Engineer: The target is the hybrid cluster protein-associated redox disulfide domain protein from Bacillota: MYRKKNTNTLQRCLEEEIIMLKSILKKFEDMNDTVTQDMLVGDIVRLHPEVVDTLLAQGMHCLGCPSSQKESLANACMVHGLDPEKITTAVNVAIQANKQ

The starting antibody Fv, numbered sequentially along each chain, is: VH: EVQLVESGGGLVQPGGSLRLSCEASEITISEYDMNWVRQAPGKGLEWVSIIYANGYIKYADSVKGRFTISRDNSKNTMYLQMNSLRAEDTAVYYCARLEGFDSRMFWGQGTLVTVSS VL: QSVLTQPPSVSAAPGQKVTISCSGSSSIIENYSISWYQQLPGTAPKLLIYDNSKRASGIPDRFSGSKSGTSATLGITGLQTGDEADYYCGTYDIGLNRAVFGGGTKLTVL

In silico complex, binder last:
């Protein structure tokens, strides 16, 4: 994505500012669309119904029950013997795929 | 008072097409998971399709490839394009708003689709 | 395969009490919120009960809902002739990503 640009110091500084601004805007968008392990399962599936099939395929049964909805993704993974980091990554891949 | 009003039903021959509309008032449909549910004469309720608030879409197996759900948020209207219609598609079609996972569903009045020669 | 099973019909006299059952797998009945709908003849379904036991706005307290084990139950006391309708249980099944409904129960008030 970023490539070395090498014409002069002023142009390089402007390119760095543009890259920084784009990074800030991307981070804001990612905060709105990125699931973290601390989020409750209920909130995740309400905001992102597209991830339900992914979670079920990984072995997370009973996602919609009232008590499971109030658990963090990390705790739900622990209950099912699943790796929270792997599951969170898979969930975020599914979210990005749905943006198309 | 929240209202869901379906329209576009009618008599159609097998293999034909119809487009159903569901116009909502006093709610913004893009904030809710919106469903089509149908009821054949004398039969029970059968879920057909959902468009989630975020735009994700699912269909019942019996209609996949033939029916297309969509919405136009500027008109606050959901649609069901029904192609390759069959006699077993004959039903009253309801628009239904789903609220969360506590199973609250609120229904429109329905529109009748009859598929007959 | 019906996910939720209801008796096809029930009947009772005016002023009496009736219950309508909704049976399913333990994974559904125990884990999902059950709702109940009334469908008067020629009309759309109307929400009566949600989240197993909560009455919808405007629903009188003679309608009640409960859930135990593999079964949910709609109770109606003080039956009126205007209660004659079809009654459906339903839930949102996360595993299917969709609503599912029982087959319906016709209540006759004799």
């Amino acid at each position: 994505m970023y490539r070395k640009k090498n014409t002069n110091t002023l142009q390089r500084c402007l390119e760095e500012e543009i890259i920084m601004l784009k990074s800030i805007l991307k981070k804001f968008e990612d905060m709105n669309d990125t699931v973290t392990q601390d989020m409750l399962v209920g909130d995740i599936v309400r905001l992102h119904p597209e991830v339900v099939d992914t979670l079920l395929a990984q072995g997370m049964h009973c996602l919609g029950c009232p008590s499971s909805q109030k658990e963090s993704l990390a705790n739900a993974c622990m209950v099912h013997g699943l790796d929270p980091e792997k599951i969170t990554t898979a969930v975020n891949v599914a979210i990005q795929a749905n943006k198309q | 008072e929240v209202q869901l009003v379906e329209s576009g039903g009618g008599l159609v021959q097998p293999g034909g097409s119809l487009r159903l509309s569901c116009e909502a008032s006093e709610i913004t449909i893009s904030e809710y998971d919106m469903n089509w549910v149908r009821q054949a004469p004398g039969k029970g309720l059968e879920w057909v399709s959902i468009i989630y608030a975020n735009g994700y879409i699912k269909y019942a197996d019996s209609v996949k490839g033939r029916f297309t759900i969509s919405r136009d948020n500027s008109k606050n209207t959901m649609y069901l394009q029904m192609n390759s219609l069959r006699a077993e598609d004959t039903a009253v079609y309801y628009c239904a708003r789903l609220e969360g996972f506590d199973s609250r569903m609120f229904w429109g009045q329905g529109t009748l689709v009859t598929v007959s020669s | 395969q019906s996910v939720l099973t209801q008796p096809p019909s029930v009947s009772a006299a005016p002023g009496q009490k009736v219950t309508i059952s909704c049976s399913g797998s333990s994974s559904i009945i125990e884990n999902y919120s059950i709702s109940w709908y009334q469908q008067l003849p020629g009309t759309a379904p109307k929400l009566l009960i949600y989240d197993n036991s909560k009455r919808a706005s405007g629903i009188p307290d003679r309608f009640s809902g409960s859930k135990s084990g593999t079964s949910a139950t709609l109770g109606i006391t003080g039956l009126q002739t205007g209660d004659e309708a079809d009654y459906y249980c339903g839930t949102y099944d996360i595993g299917l990503n969709r609503a599912v409904f029982g087959g319906g129960t016709k209540l006759t008030v004799l």

Where does it sit?

Analyst: Every structure and outcome here is a model prediction, not an experimental result. The target offers helical residues, including Val45, Arg46, Pro49, Glu50, Val52 and Asp53, and a loop from Cys62 to Cys65. Heavy-chain CDR-H2 gathers around target Pro49, with its Lys58 forming a salt bridge to target Asp53. Heavy-chain Phe101 rests on target Val45 and Arg46, while the light chain reaches the loop.

Engineer: Light-chain Asn31, in CDR-L1, packs against target Cys62 and Cys65, with a backbone-to-backbone hydrogen bond to Cys65. Would an Asn31Asp variant lose grip?

Analyst: No, its predicted grip stays about the same, so the start remains the incumbent. The packing goes but the hydrogen bond survives. Aspartate's similar size probably makes it tolerable.

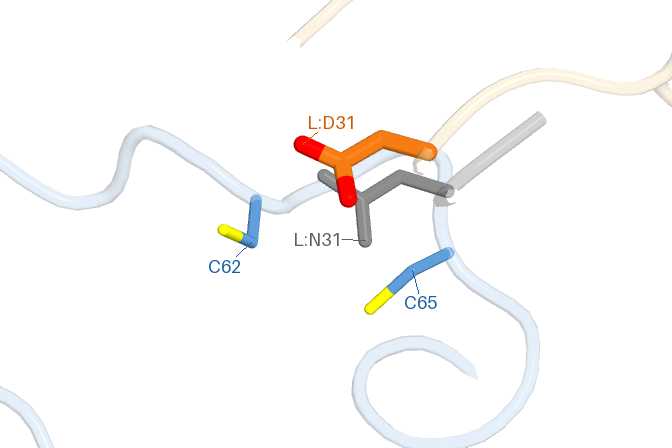
Light-chain Asn31Asp beside target Cys62 and Cys65, with the old side chain gray, the new one orange and target residues blue. Only one of the repeated predictions is pictured each time, with dashes for its possible hydrogen bonds; the text counts only contacts that most of the models share.

Engineer: Heavy-chain Asn54 touches target Pro49 and hydrogen-bonds to Glu50; light-chain Tyr32 lies against target Gly64. Do heavy-chain Asn54Met and light-chain Tyr32Asn together weaken or strengthen binding?

Analyst: They weaken predicted binding greatly and are dropped. No reliable pose emerges. Methionine cannot replace the amide's hydrogen bond, which may matter, but the mutations aren't separated.

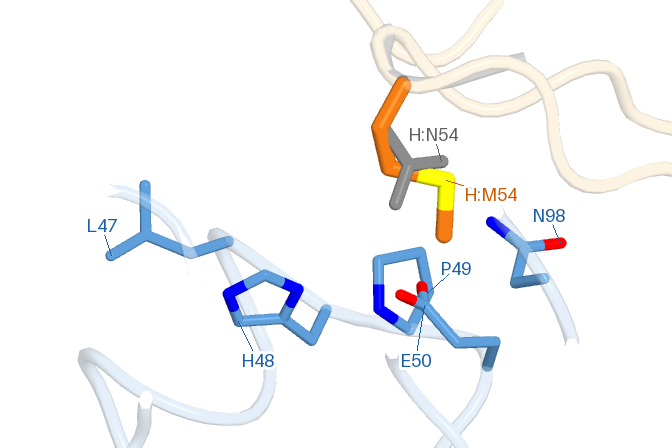
Heavy-chain Asn54Met, laid onto the earlier pose, near target Pro49 and Glu50.

Engineer: Heavy-chain Tyr56 covers target Pro49 and Glu50. Does Tyr56Leu, with light-chain Asn31Lys at the cysteine loop, help or hurt?

Analyst: It hurts in the prediction, and the incumbent stays. The pose is uncertain, so either the lost ring or the long, charged lysine could be responsible.

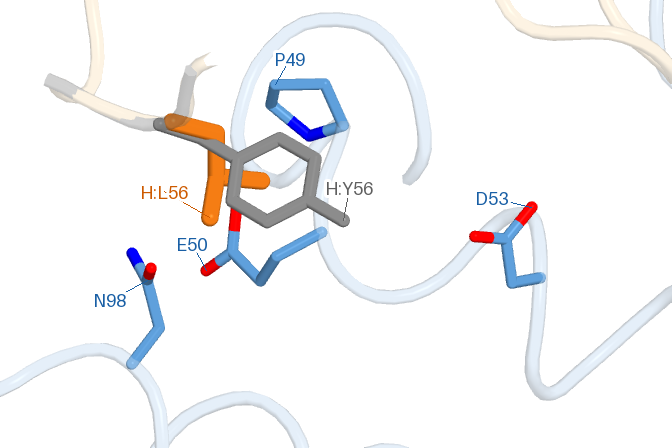
Heavy-chain Tyr56Leu, laid onto the earlier pose, near target Pro49, Glu50 and Asp53.

Engineer: What does heavy-chain Tyr56Met alone do, at that same contact?

Analyst: It weakens predicted binding and isn't kept. Again the placement is unreliable. A flat ring plausibly covers target Pro49 and Glu50 better than a flexible chain.

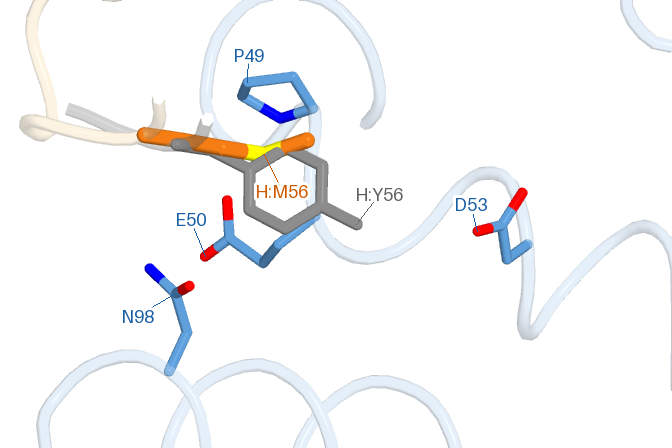
Heavy-chain Tyr56Met near target Pro49, Glu50 and Asp53.

Engineer: Heavy-chain Gly100, in CDR-H3, and light-chain Leu96, in CDR-L3, have no stable target contact. Would Gly100Met with Leu96Ser hurt the grip?

Analyst: No, it is predicted to improve it, and this becomes the incumbent. Heavy-chain Met100 just grazes target Val45, and light-chain Ser96 makes no lasting contact. That hardly explains the gain; altered loop shape is one possibility.

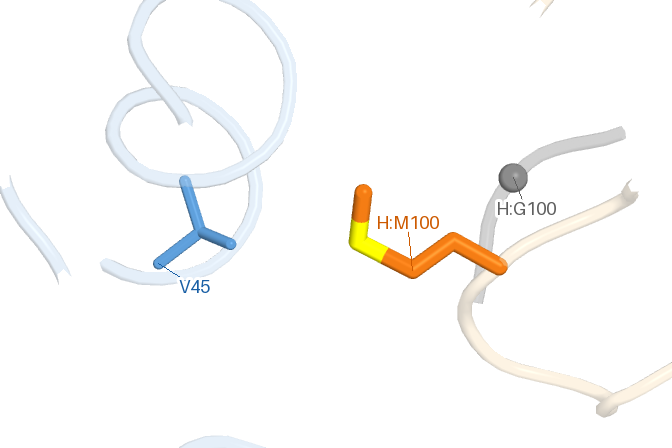
Heavy-chain Gly100Met beside target Val45.

Engineer: With heavy-chain Tyr56 on target Pro49 and Glu50, and heavy-chain Met100 grazing target Val45, does a Tyr56Met, Met100Lys variant hold on as well?

Analyst: No, it is expected to hold less well, so we discard it. Heavy-chain Met56 keeps both contacts and Lys100 meets target Arg46, but the pose shifts. Despite new hydrogen bonds to the loop, light-chain Asn97 loses its bond to target Pro49. The missing ring and neighbouring positive charges are both suspects.

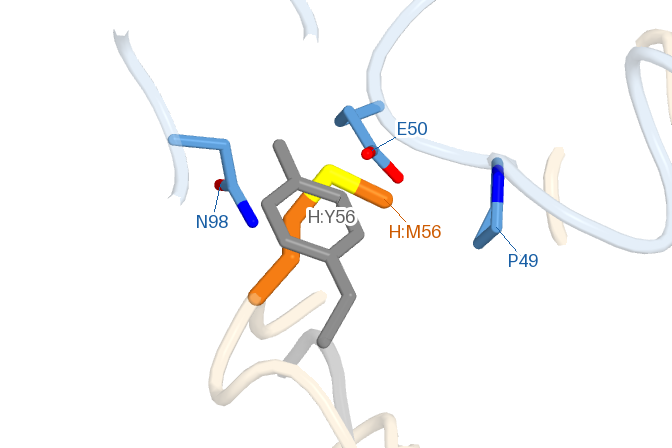
Heavy-chain Tyr56Met with target Pro49, Glu50 and Asn98.

Engineer: Heavy-chain Tyr52 packs against target Pro49. If Tyr52Pro were made, would the grip loosen?

Analyst: Yes, sharply in the prediction, so tyrosine stays. No dependable pose is found. Proline removes the aromatic face and restricts the backbone, which may distort CDR-H2.

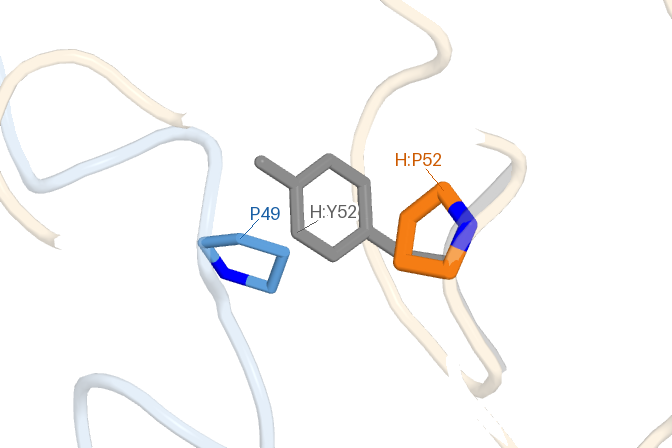
Heavy-chain Tyr52Pro, laid onto the earlier pose, beside target Pro49.

Engineer: Light-chain Tyr32 touches target Gly64. Light-chain Asn97 touches target Val52 and hydrogen-bonds to the Pro49 backbone. Do Tyr32Asn and Asn97Leu weaken or strengthen binding?

Analyst: They strengthen predicted binding, and both enter the incumbent. Light-chain Asn32 has no persistent contact, while Leu97 nestles against target Pro49 and Val52. Covering that nonpolar patch may outweigh the lost hydrogen bond, though neither mutation is isolated. Tyr32Asn is evidently tolerable here, which casts more suspicion on heavy-chain Asn54Met earlier.

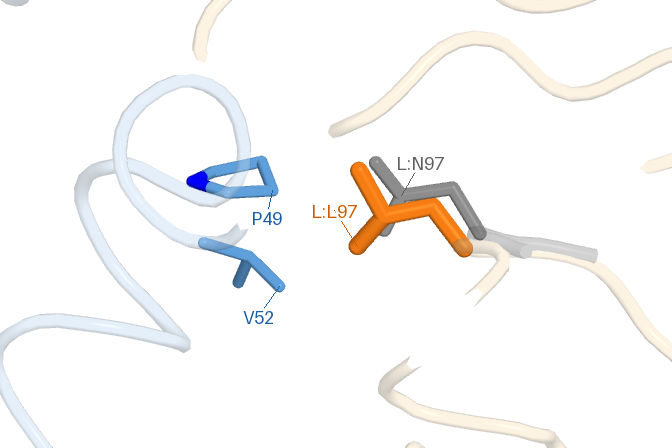
Light-chain Asn97Leu with target Pro49 and Val52, the old binder laid onto the new pose.

Engineer: Heavy-chain Met100 now brushes target Val45 and Arg46, and heavy-chain Phe101 contacts target Gly42, Val45, Arg46, Gly64 and Gln69. Does Met100Leu with Phe101Trp help or hurt?

Analyst: It hurts predicted binding badly and is set aside. The pose moves: heavy-chain Leu100 meets target Arg46, and Trp101 lies against target Arg3, Lys5, Arg46 and Leu47. Tryptophan may be too large for phenylalanine's niche, though leucine could contribute.

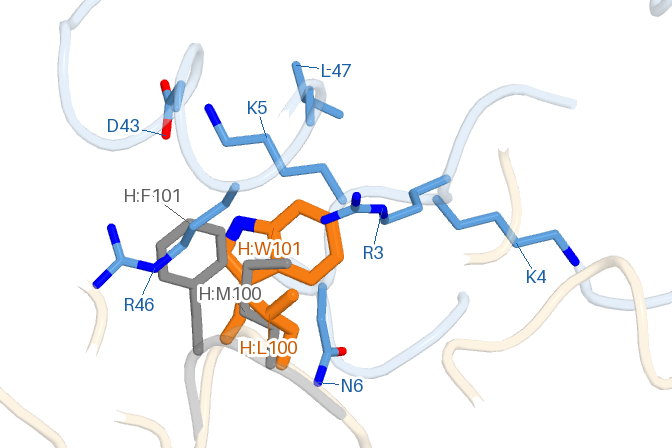
Heavy-chain Phe101Trp and Met100Leu near target Arg3, Lys5, Arg46 and Leu47, the old binder laid onto the new pose.

Engineer: Heavy-chain Tyr52 still sits on target Pro49. What does Tyr52Phe do?

Analyst: It strengthens predicted binding and joins the incumbent. The ring stays on Pro49, which heavy-chain Asn54 now touches too. Light-chain Asn31 regains its backbone bond to target Cys65, and light-chain Ile94 trades target Val52 for Gly64. Removing the hydroxyl perhaps lets the ring settle better on a nonpolar surface.

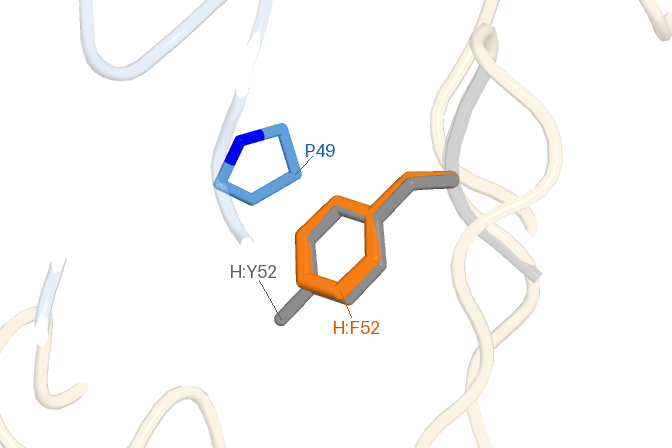
Heavy-chain Tyr52Phe beside target Pro49.

Engineer: Light-chain Asn31 contacts target Cys62 and the Cys65 backbone; light-chain Arg98 has no regular contact. Would Asn31Asp with Arg98Lys hurt the grip?

Analyst: No, predicted binding holds about steady, and the incumbent stands. This time light-chain Asp31 keeps the packing and loses the hydrogen bond, while Lys98 stays out of contact. Both substitutions are conservative in size, which may explain the tolerance.

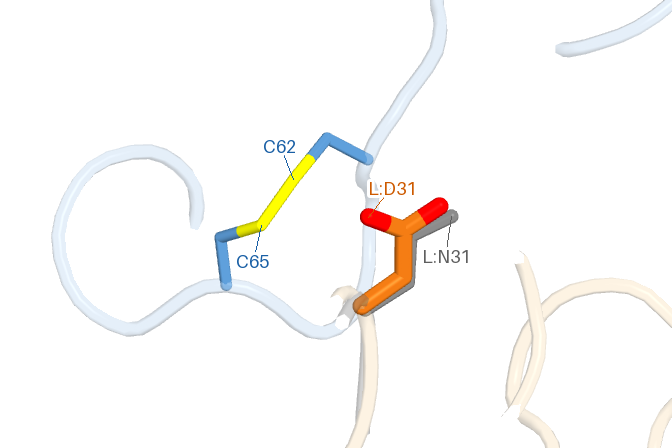
Light-chain Asn31Asp with target Cys62 and Cys65.

Engineer: Light-chain Ile94 rests on target Leu63 and Gly64, and light-chain Gly95 skims target Val52, Asp53 and Leu56. Does an Ile94Arg, Gly95Leu variant hold on as well?

Analyst: No, its modelled hold is far weaker, so neither is kept. Light-chain Arg94 leaves target Leu63 and hydrogen-bonds to Gln69, while light-chain Leu95 reaches target Leu56. Heavy-chain Phe101 loses target Gly42, Val45 and Gly64, suggesting that the added bulk crowds it out.

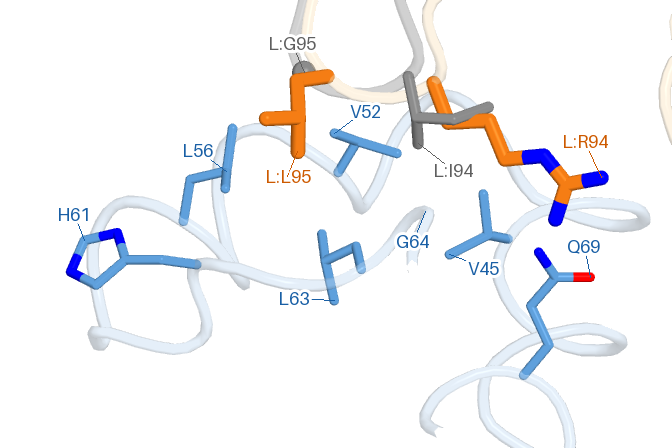
Light-chain Ile94Arg and Gly95Leu near target Leu56, Leu63, Gly64 and Gln69.

Engineer: Heavy-chain Tyr56 now touches target Pro49, Glu50 and Asn98, and light-chain Ile94 remains on the loop. Would Tyr56Leu with Ile94Pro lose grip?

Analyst: Yes, the predicted grip loosens greatly, and the incumbent stays. In a different pose, heavy-chain Leu56 keeps only target Pro49, and light-chain Pro94 lands on target Val45 and Arg46. Two anchors are probably disturbed at once.

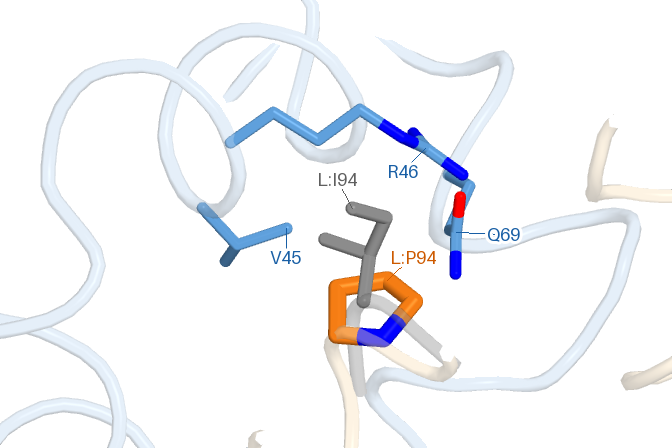
Light-chain Ile94Pro near target Val45, Arg46 and Gln69, the old binder laid onto the new pose.

Engineer: Heavy-chain Phe52 covers target Pro49, and light-chain Gly95 lies close to target Val52, Asp53 and Leu56. Do Phe52Ile and Gly95Arg weaken or strengthen binding?

Analyst: They weaken predicted binding severely and are dropped. With no trustworthy pose, I can only infer that isoleucine is a poor substitute for the ring, that arginine lacks room, or both.

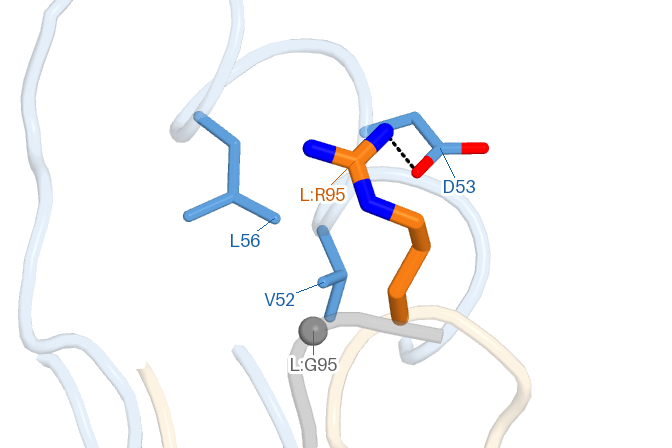
Light-chain Gly95Arg near target Val52, Asp53 and Leu56.

Engineer: Heavy-chain Phe52 is on target Pro49, and heavy-chain Met100 grazes target Val45. Does Phe52Trp with Met100Tyr help or hurt?

Analyst: It hurts heavily in the prediction and isn't adopted. Heavy-chain Trp52 keeps target Pro49 and Tyr100 meets target Arg46, but the pose shifts and heavy-chain Phe101 loses target Val45 and Gly64. Either larger side chain might push the binder aside.

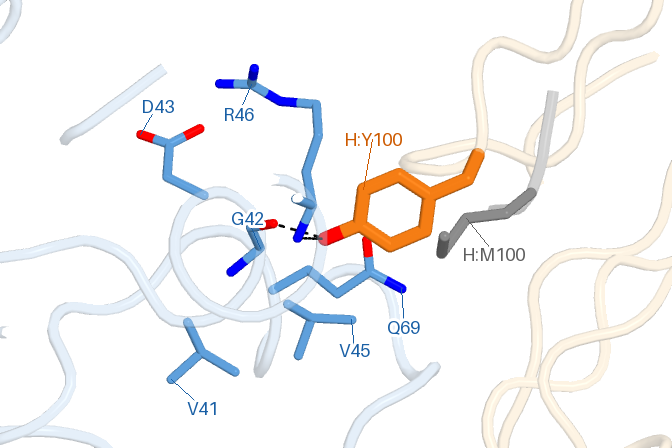
Heavy-chain Met100Tyr near target Val45 and Arg46.

Engineer: Which design is best overall?

Analyst: The incumbent, with heavy-chain Tyr52Phe and Gly100Met and light-chain Tyr32Asn, Leu96Ser and Asn97Leu. It is predicted to bind far better than the start, with a confidently modelled interface: VH: EVQLVESGGGLVQPGGSLRLSCEASEITISEYDMNWVRQAPGKGLEWVSIIFANGYIKYADSVKGRFTISRDNSKNTMYLQMNSLRAEDTAVYYCARLEMFDSRMFWGQGTLVTVSS VL: QSVLTQPPSVSAAPGQKVTISCSGSSSIIENNSISWYQQLPGTAPKLLIYDNSKRASGIPDRFSGSKSGTSATLGITGLQTGDEADYYCGTYDIGSLRAVFGGGTKLTVL

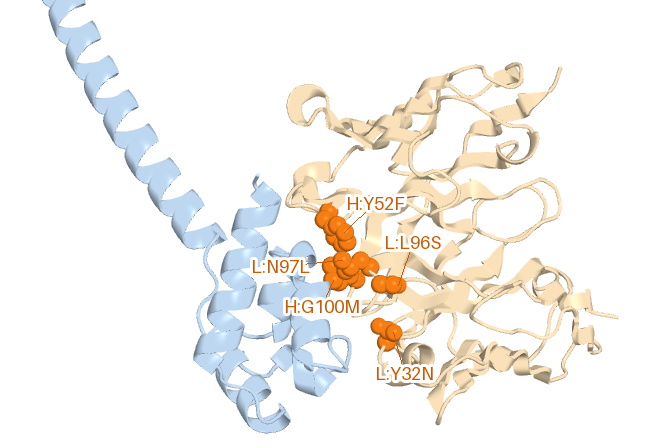
The final complex, with the target pale blue, the binder pale orange and side chains that differ from the start as orange spheres.

Engineer: What does this target want from a binder?

Analyst: The predictions favor surrounding target Pro49 with heavy-chain Phe52 and Tyr56 and light-chain Leu97, which also covers target Val52. Heavy-chain Asn54 adds hydrogen bonds to target Glu50 and the Leu47 backbone. Heavy-chain Phe101 spans the helix and loop, while light-chain Ile94 supplies nonpolar packing on target Leu63 and Gly64. Light-chain position 31 accepts asparagine or aspartate.

The clearest things to avoid are proline at heavy-chain 52 and methionine at heavy-chain 56. On evidence from paired mutations only, the predictions also favor keeping light-chain Gly95 and heavy-chain Met100, and avoiding tryptophan at heavy-chain 52 or 101 and arginine or proline at light-chain 94.